The target is the bacterial UPF0102 protein Sulba_0188.

Target sequence: MSVKIGKEAEERACAYLEDEGYAILERNFYSKFGEIDVIALKESTLHFCEVKYSKRYDPIVRITPAKMQKIIKTIHYYLLTHKTRYDYQMDAILITNEKIEIIKNISY

Starting minibinder sequence: SEEEKRRYLEKKADKAVELGKLLYDEGYSGDDISYVASQLLDSFASDPDADSEIAKEAADRLRELARRR

In silico complex, binder last:
């Protein structure tokens, strides 16, 4: 995905999350072990979000096992380095030319 | 309460050890695992409510894992 398309997708994802009542806590959180596209808070739950862009809607979220492990390690690092008592989950934000959809609980 | 603070800190330390175990299982270097120990100690040192013994015990476990690498 080109840098411009990825930046636009992330901006659309954050705007959509805000319209849906989420508070955006971080964008592009980096650790030595990986990165998280968006970290948001809603109803006392932390949402660690992966933004996925595709031209056509595909309800199957495709994250490689290697990418998933990097996200998991980075979530653990975030929880280690931040003072938070919230429950958390991992979500995907699917962005197409036609719509934006939150796919909840993609980590099991 | 003081019990809630202690449980939170114990869970945080447990999560740090869990991260170290994930790194160990995936073949990361001892330096990477030691980095987690350092970050745990820094996090607790910056928290006025934190008990240094909880962090020290978890950091020791992480350093032991790191030595096996």
């Amino acid at each position: 995905m080109s840098v411009k398309i990825g930046k636009e997708a992330e901006e659309r994802a954050c705007a959509y999350l805000e319209d849906e009542g989420y508070a955006i806590l971080e964008r592009n959180f980096y650790s030595k072990f990986g990165e998280i596209d968006v970290i948001a808070l809603k109803e006392s739950t932390l949402h660690f979000c992966e933004v996925k862009y595709s031209k056509r809607y595909d309800p199957i979220v495709r994250i490689t096992p290697a990418k998933m492990q990097k996200i998991i390690k980075t979530i653990h690092y975030y929880l280690l380095t931040h003072k938070t008592r919230y429950d958390y989950q991992m979500d995907a934000i699917l962005i197409t030319n036609e719509k934006i959809e939150i796919i909840k609980n993609i980590s099991y | 309460s003081e019990e809630e603070k202690r449980r939170y800190l114990e869970k945080k330390a447990d999560k740090a050890v869990e991260l170290g175990k994930l790194l160990y299982d995936e073949g990361y270097s001892g330096d990477d695992i030691s980095y987690v120990a350092s970050q745990l100690l820094d996090s607790f040192a910056s928290d006025p409510d934190a008990d240094s013994e909880i962090a020290k015990e978890a950091a020791d476990r992480l350093r032991e894992l790191a030595r096996r690498r």

All structures and effects described here are model-based predictions, and none has been tested experimentally.

## Mutant 1: Y35F

It would seem that Y35F leaves predicted affinity where it was, so the starting design remains the current lead. On the binder's second helix, Y35 lies against target K32, F33 and Y77 and hydrogen-bonds to Y77. Phenylalanine loses only the hydrogen bond, suggesting that the ring matters more than the hydroxyl.

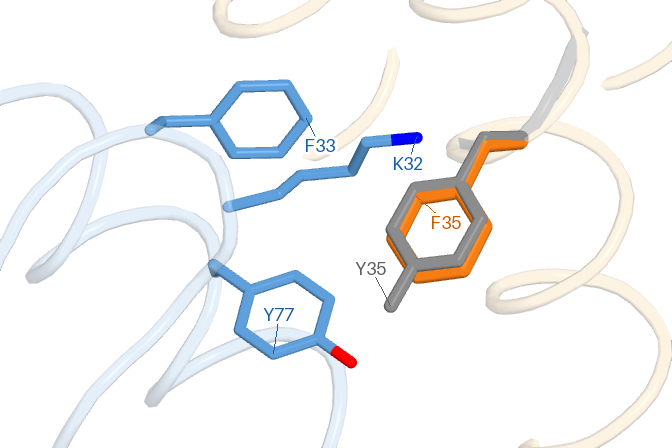
Y35F beside target K32, F33 and Y77, with the old side chain gray, the new one orange and target residues blue. Only one of the repeated predictions is pictured each time, with dashes for its possible hydrogen bonds; some don't hold up in repeat predictions, and the text doesn't count them.

## Mutant 2: E18T

For E18T, the computed result is parity with the current lead, which stays. Threonine rests against target H76 from the first helix, as glutamate did. Binder K15 picks up target L79, while binder L19 lets go of H76. The negative charge appears dispensable.

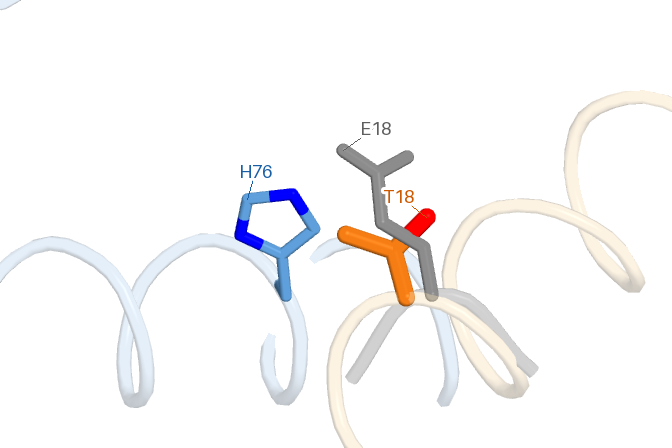
E18T beside target H76.

## Mutant 3: L23I

If L23I is introduced, the predicted verdict is no change, and the mutation is not kept. Both isomers reach from the first helix to target F33 and K73, offering similar hydrophobic bulk. A new hydrogen bond between binder E18 and target H76 brings no evident benefit.

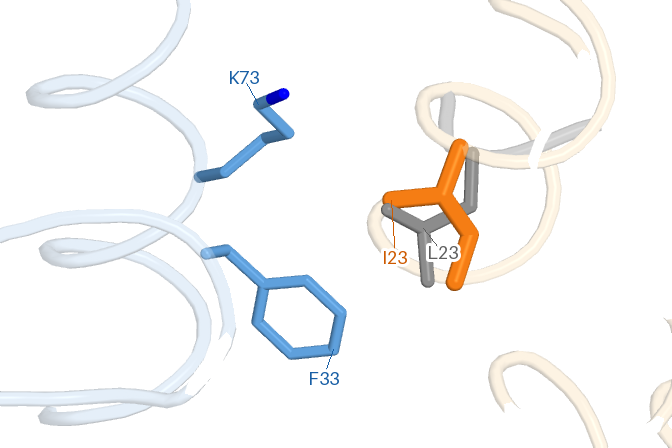
L23I beside target F33 and K73.

## Mutant 4: Y8L

With Y8L, the binder is expected to bind less strongly, so the current lead stands. Y8, early in the first helix, covers the target loop K83, T84 and R85 and hydrogen-bonds to the T84 backbone. Leucine retains only R85, and binder D49 loses its salt bridge to K83. A purely hydrophobic side chain may suit this polar loop poorly.

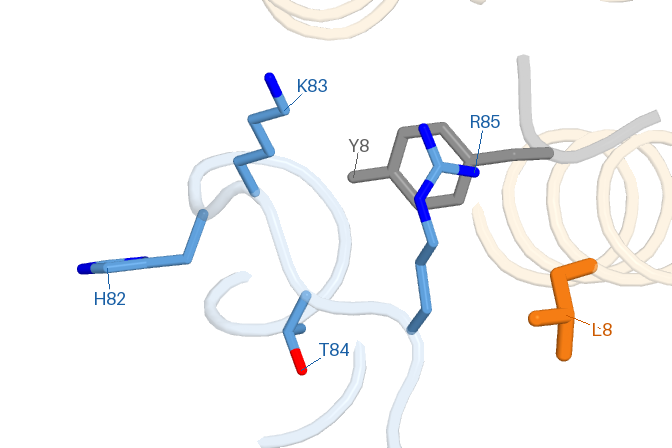
Y8L beside target H82, K83, T84 and R85.

## Mutant 5: E26D

With E26D, the binder may well bind more avidly, and this predicted gain makes it the current lead. Aspartate preserves glutamate's salt bridge to target K73 and also nestles against that lysine. The shorter side chain probably holds the charge pair more snugly. Binder E18 also hydrogen-bonds to target H76, though that bond did not help L23I.

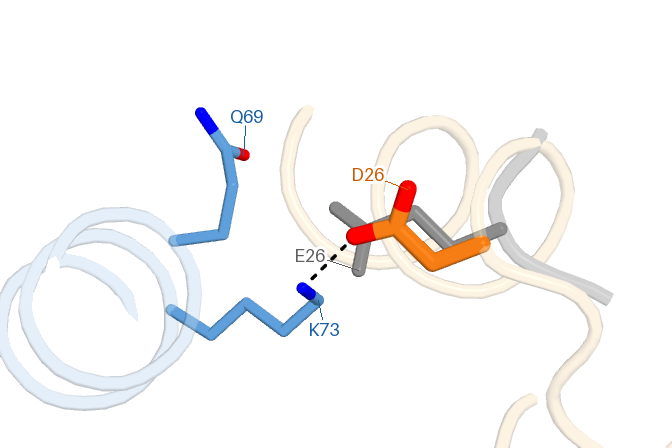
E26D beside target Q69 and K73.

## Mutant 6: A16F and Y35D

It would seem that A16F with Y35D leaves predicted affinity far lower, and both are dropped. No reliable complex emerges, so the new contacts are unknown. Phenylalanine may crowd target L80, which the alanine touched, while aspartate removes the ring lying against target K32, F33 and Y77. Either could be responsible.

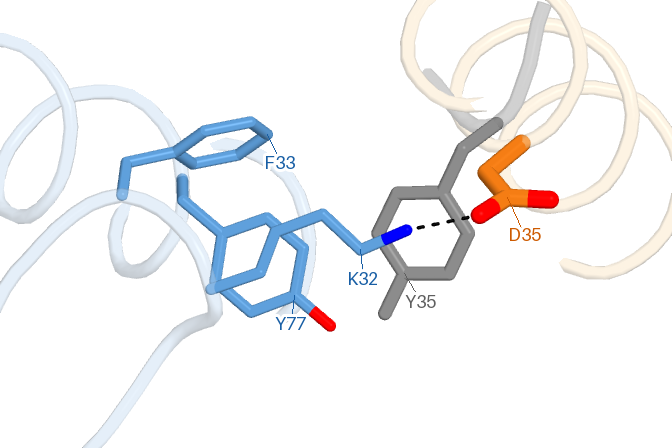
Y35D beside target K32, F33 and Y77.

## Mutant 7: E18S

Modelled binding for E18S comes out level with the current lead, which is retained. Serine gives up glutamate's hydrogen bond to target H76 and only grazes that residue. Together with E18T, this suggests that position 18 contributes little.

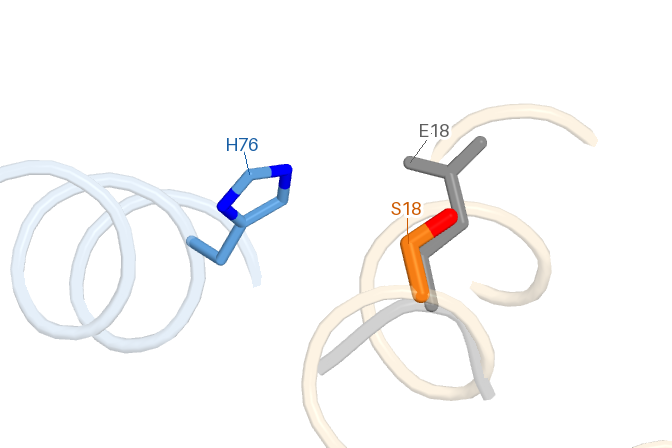
E18S beside target H76.

## Mutant 8: Y8R

If Y8R is introduced, the computed verdict is no change, and the current lead stays. Arginine lies along target K83 and R85 but loses T84 and brings like charges together at K83. Binder D47 loses its salt bridge to K83, binder K12 loses its hydrogen bond to the target L80 backbone, and binder K15 gains target L79. The contacts do not readily explain the tolerance, although arginine, unlike leucine, is polar and still reaches K83.

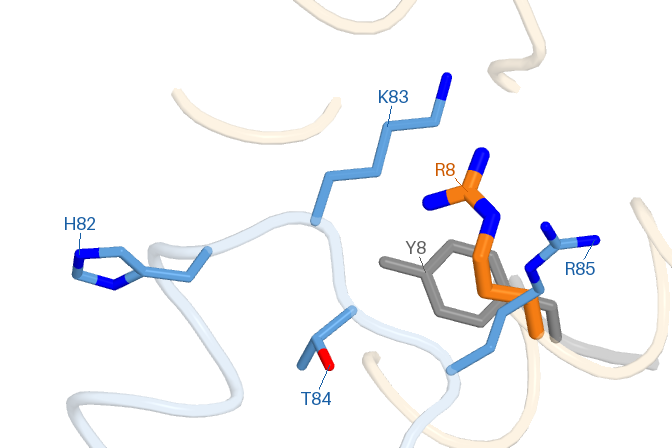
Y8R beside target H82, K83, T84 and R85.

## Mutant 9: Y8T and R61Q

Carrying Y8T and R61Q, the binder is predicted to bind more strongly, and this mutant becomes the current lead. Threonine touches target K83 and T84, without tyrosine's backbone hydrogen bond or R85 contact. Position 61, on the third helix, has no lasting target contact as either residue.

Binder K12, K15 and L22 gain contacts with target H82, L79 and H76, respectively. Meanwhile, binder K12 and S43 lose hydrogen bonds to the target L80 backbone, and binder Y35 stops stacking against target Y77. The first helix may be settling differently, but neither mutation can be credited alone.

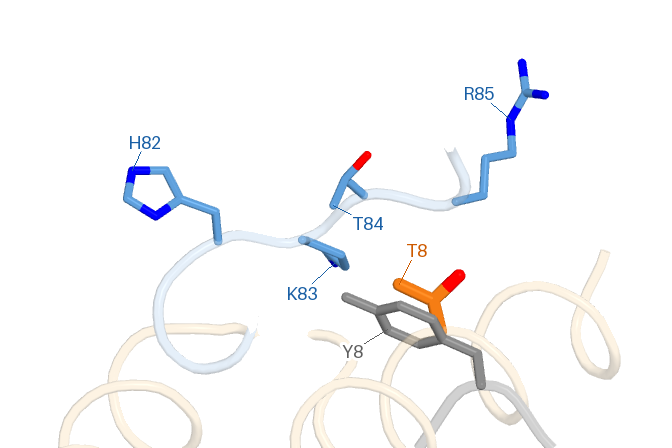
Y8T beside target H82, K83, T84 and R85.

## Mutant 10: L19K and D32F

With L19K and D32F, the binder may well bind far less avidly in the model, so neither is kept. The complex cannot be placed with confidence. Binder L19 sat among target F33, K73, H76 and Y77, where lysine would likely bury a charge near another lysine. D32F removes the acid that paired with target K32. The two effects cannot be separated.

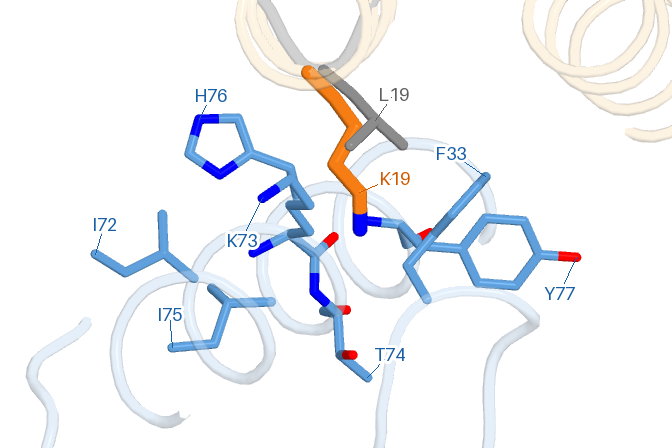
L19K, laid onto the earlier design's pose, with target F33, K73, H76 and Y77 among the surrounding residues.

## Mutant 11: K12H and L19W

It would seem that K12H with L19W leaves predicted affinity far lower, and the current lead is unchanged. Again there is no dependable bound arrangement. Tryptophan may overfill leucine's site by target F33 and Y77, and histidine may not reproduce lysine's reach across target L80 and H82. Either change could carry the cost.

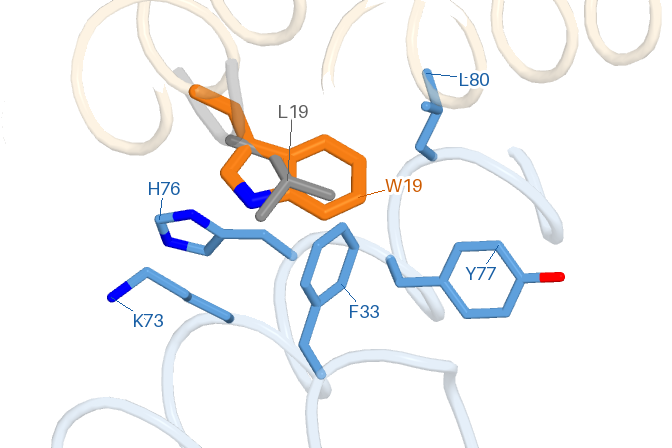
L19W beside target F33, K73, H76, Y77 and L80.

## Mutant 12: L22T

For L22T, the computed result is a large loss relative to the current lead, and the mutation is discarded. Leucine spans target K73 and H76, whereas threonine reaches only K73. Binder T8 shifts from target K83 to R85, and binder K12 and K15 lose target H82 and H76, although binder Y35 and S43 recover their earlier contacts. Threonine's smaller hydrophobic surface and weaker helix preference may unsettle the first helix.

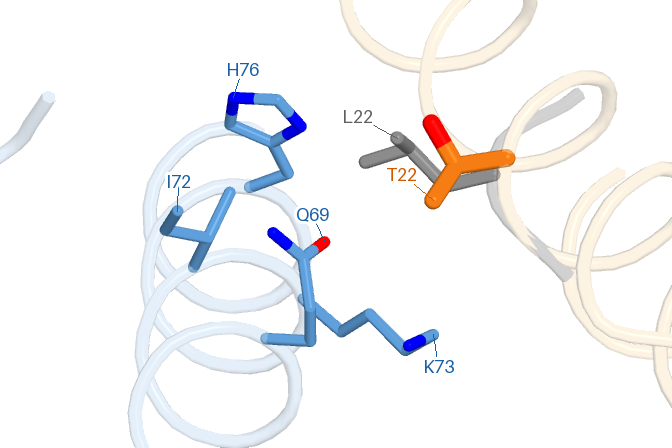
L22T beside target Q69, I72, K73 and H76.

## Mutant 13: A16L

If A16L is introduced, the predicted verdict is severe impairment, and alanine stays. No trustworthy complex is obtained. Alanine's methyl group meets target L80 directly, and there is probably no room for more. Crowding here would also fit the earlier mutant containing A16F.

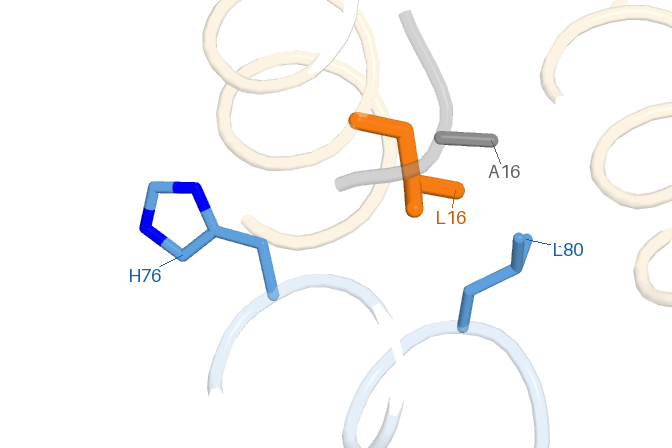
A16L beside target H76 and L80.

## Mutant 14: L40F

With L40F, the binder is expected to bind about as strongly, so the current lead stays. Both side chains merely brush target L80 from the second helix, which probably leaves space for the ring. Binder L19 gains L80, while binder K12 loses target H82 and binder Y35 loses its hydrogen bond to target Y77.

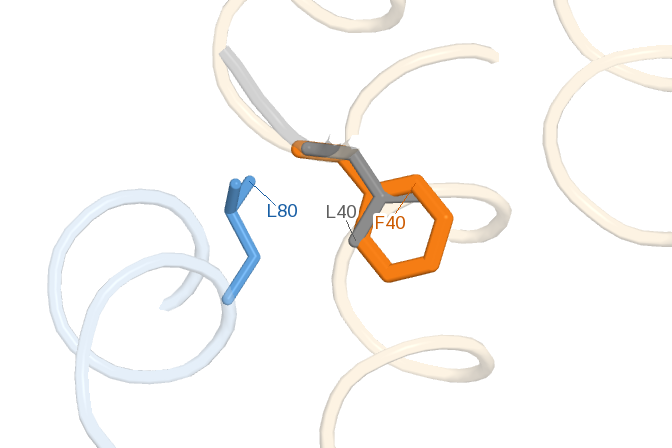
L40F beside target L80.

## Mutant 15: K15H

With K15H, the binder may well bind more avidly, a predicted gain that makes this the current lead. Lysine lay against target H76, L79 and Y88, hydrogen-bonding to Y88. Histidine hydrogen-bonds to H76 instead and contacts L79, L80 and Y88. Its compact ring plausibly suits this site by offering both a polar edge and a flat face. The gain comes even though binder E18 loses its hydrogen bond to H76, and binder L19 and L22 lose touch with that residue.

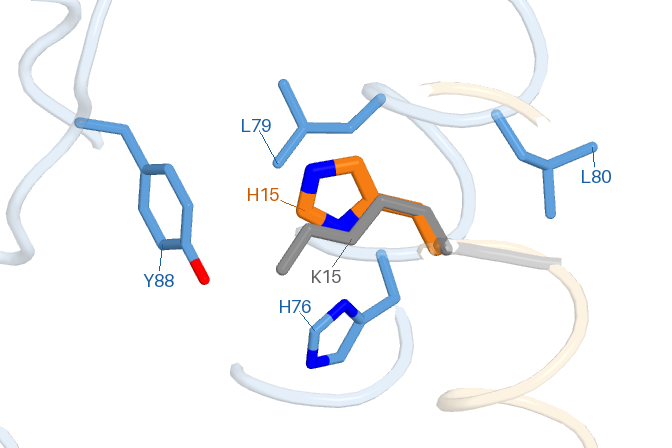
K15H beside target H76, L79, L80 and Y88.

## Mutant 16: L23W

It would seem that L23W leaves predicted affinity far lower, and it is not carried forward. The binder finds no convincing position on the target. Since isoleucine could replace leucine against target F33 and K73, the likely problem is tryptophan's bulk.

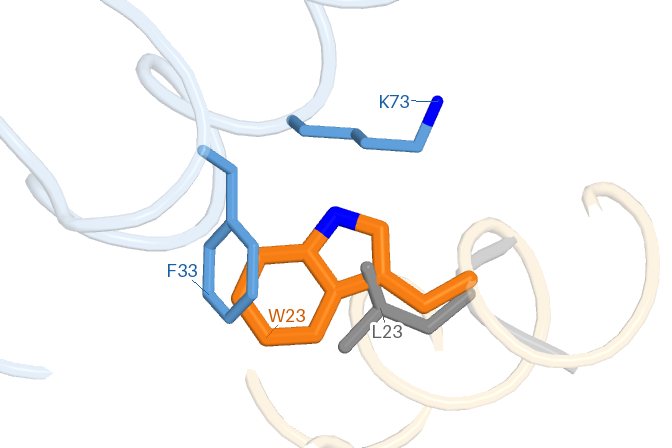
L23W, laid onto the earlier design's pose, beside target F33 and K73.

## Mutant 17: Y35M

Modelled binding for Y35M shows a loss relative to the current lead, so tyrosine stays. Methionine keeps target F33 but not K32, and binder D32 and T8 lose their contacts with target F33 and K83, respectively. Given that phenylalanine was tolerated, an aromatic ring seems to cover this site better than a flexible chain.

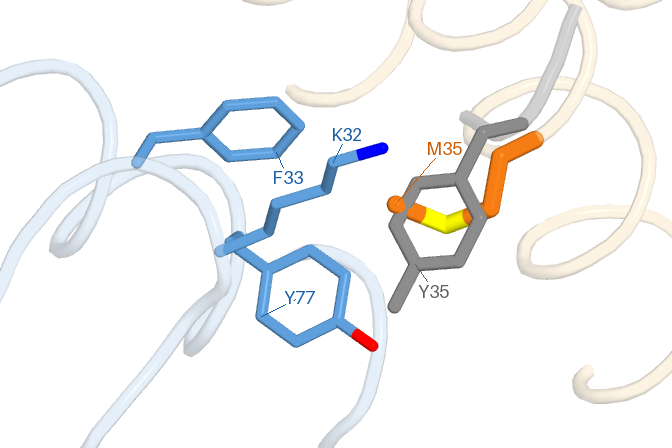
Y35M beside target K32, F33 and Y77.

## Mutant 18: L22P and L23S

If L22P and L23S are introduced together, the computed verdict is severe impairment, and both are rejected. The modelled complex is too uncertain to read. Both leucines touched target K73, and L23 also met F33. Proline could break the helix and serine removes hydrophobic surface, but their contributions are unresolved.

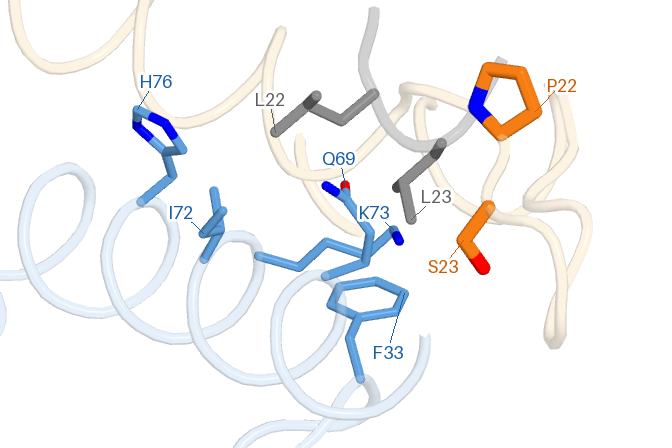
L22P and L23S, laid onto the earlier design's pose, beside target F33, Q69, I72, K73 and H76.

## What the predictions favor

The best design is mutant 15, which carries Y8T, K15H, E26D and R61Q. It has a confidently modelled interface and is predicted to bind far better than the starting design.

Final sequence: SEEEKRRTLEKKADHAVELGKLLYDDGYSGDDISYVASQLLDSFASDPDADSEIAKEAADQLRELARRR

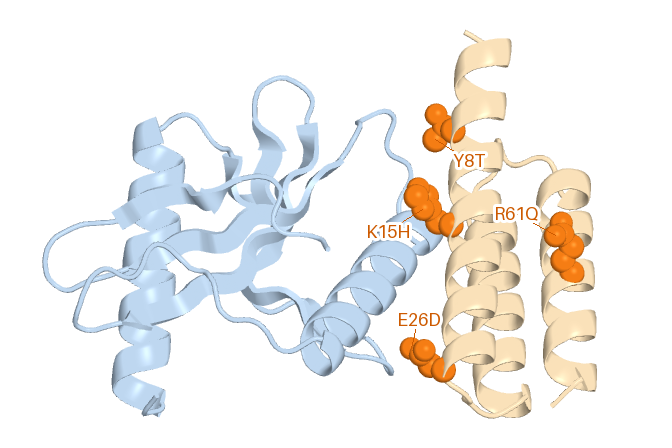
The final complex, with the target pale blue, the binder pale orange and side chains that differ from the start as orange spheres.

The predictions favor a closely fitted hydrophobic face over target F33, K73, Y77 and L80. On the binder, that means alanine at 16, leucine at 22, leucine or isoleucine at 23 and an aromatic ring at 35. Binder L19 is central and seems worth keeping, although it was changed only alongside other mutations. Binder Y28, V36 and Q39 complete this face but are untested.

Around it, the models prefer histidine at binder position 15, against target H76, L79, L80 and Y88, and aspartate at 26, paired with target K73. Binder D32 and D47 supply further acids for target K32 and K83. Position 8 accepts tyrosine, arginine or, alongside R61Q, threonine, all polar and all touching target K83. Positions 18 and 40 tolerate the changes tried.

The changes to avoid, on these predictions, are added bulk at 16 or 23, leucine at 8, threonine at 22 and loss of the ring at 35. Charge or extra bulk at 19 and proline within the first helix are also suspect, on the weaker evidence of double mutants.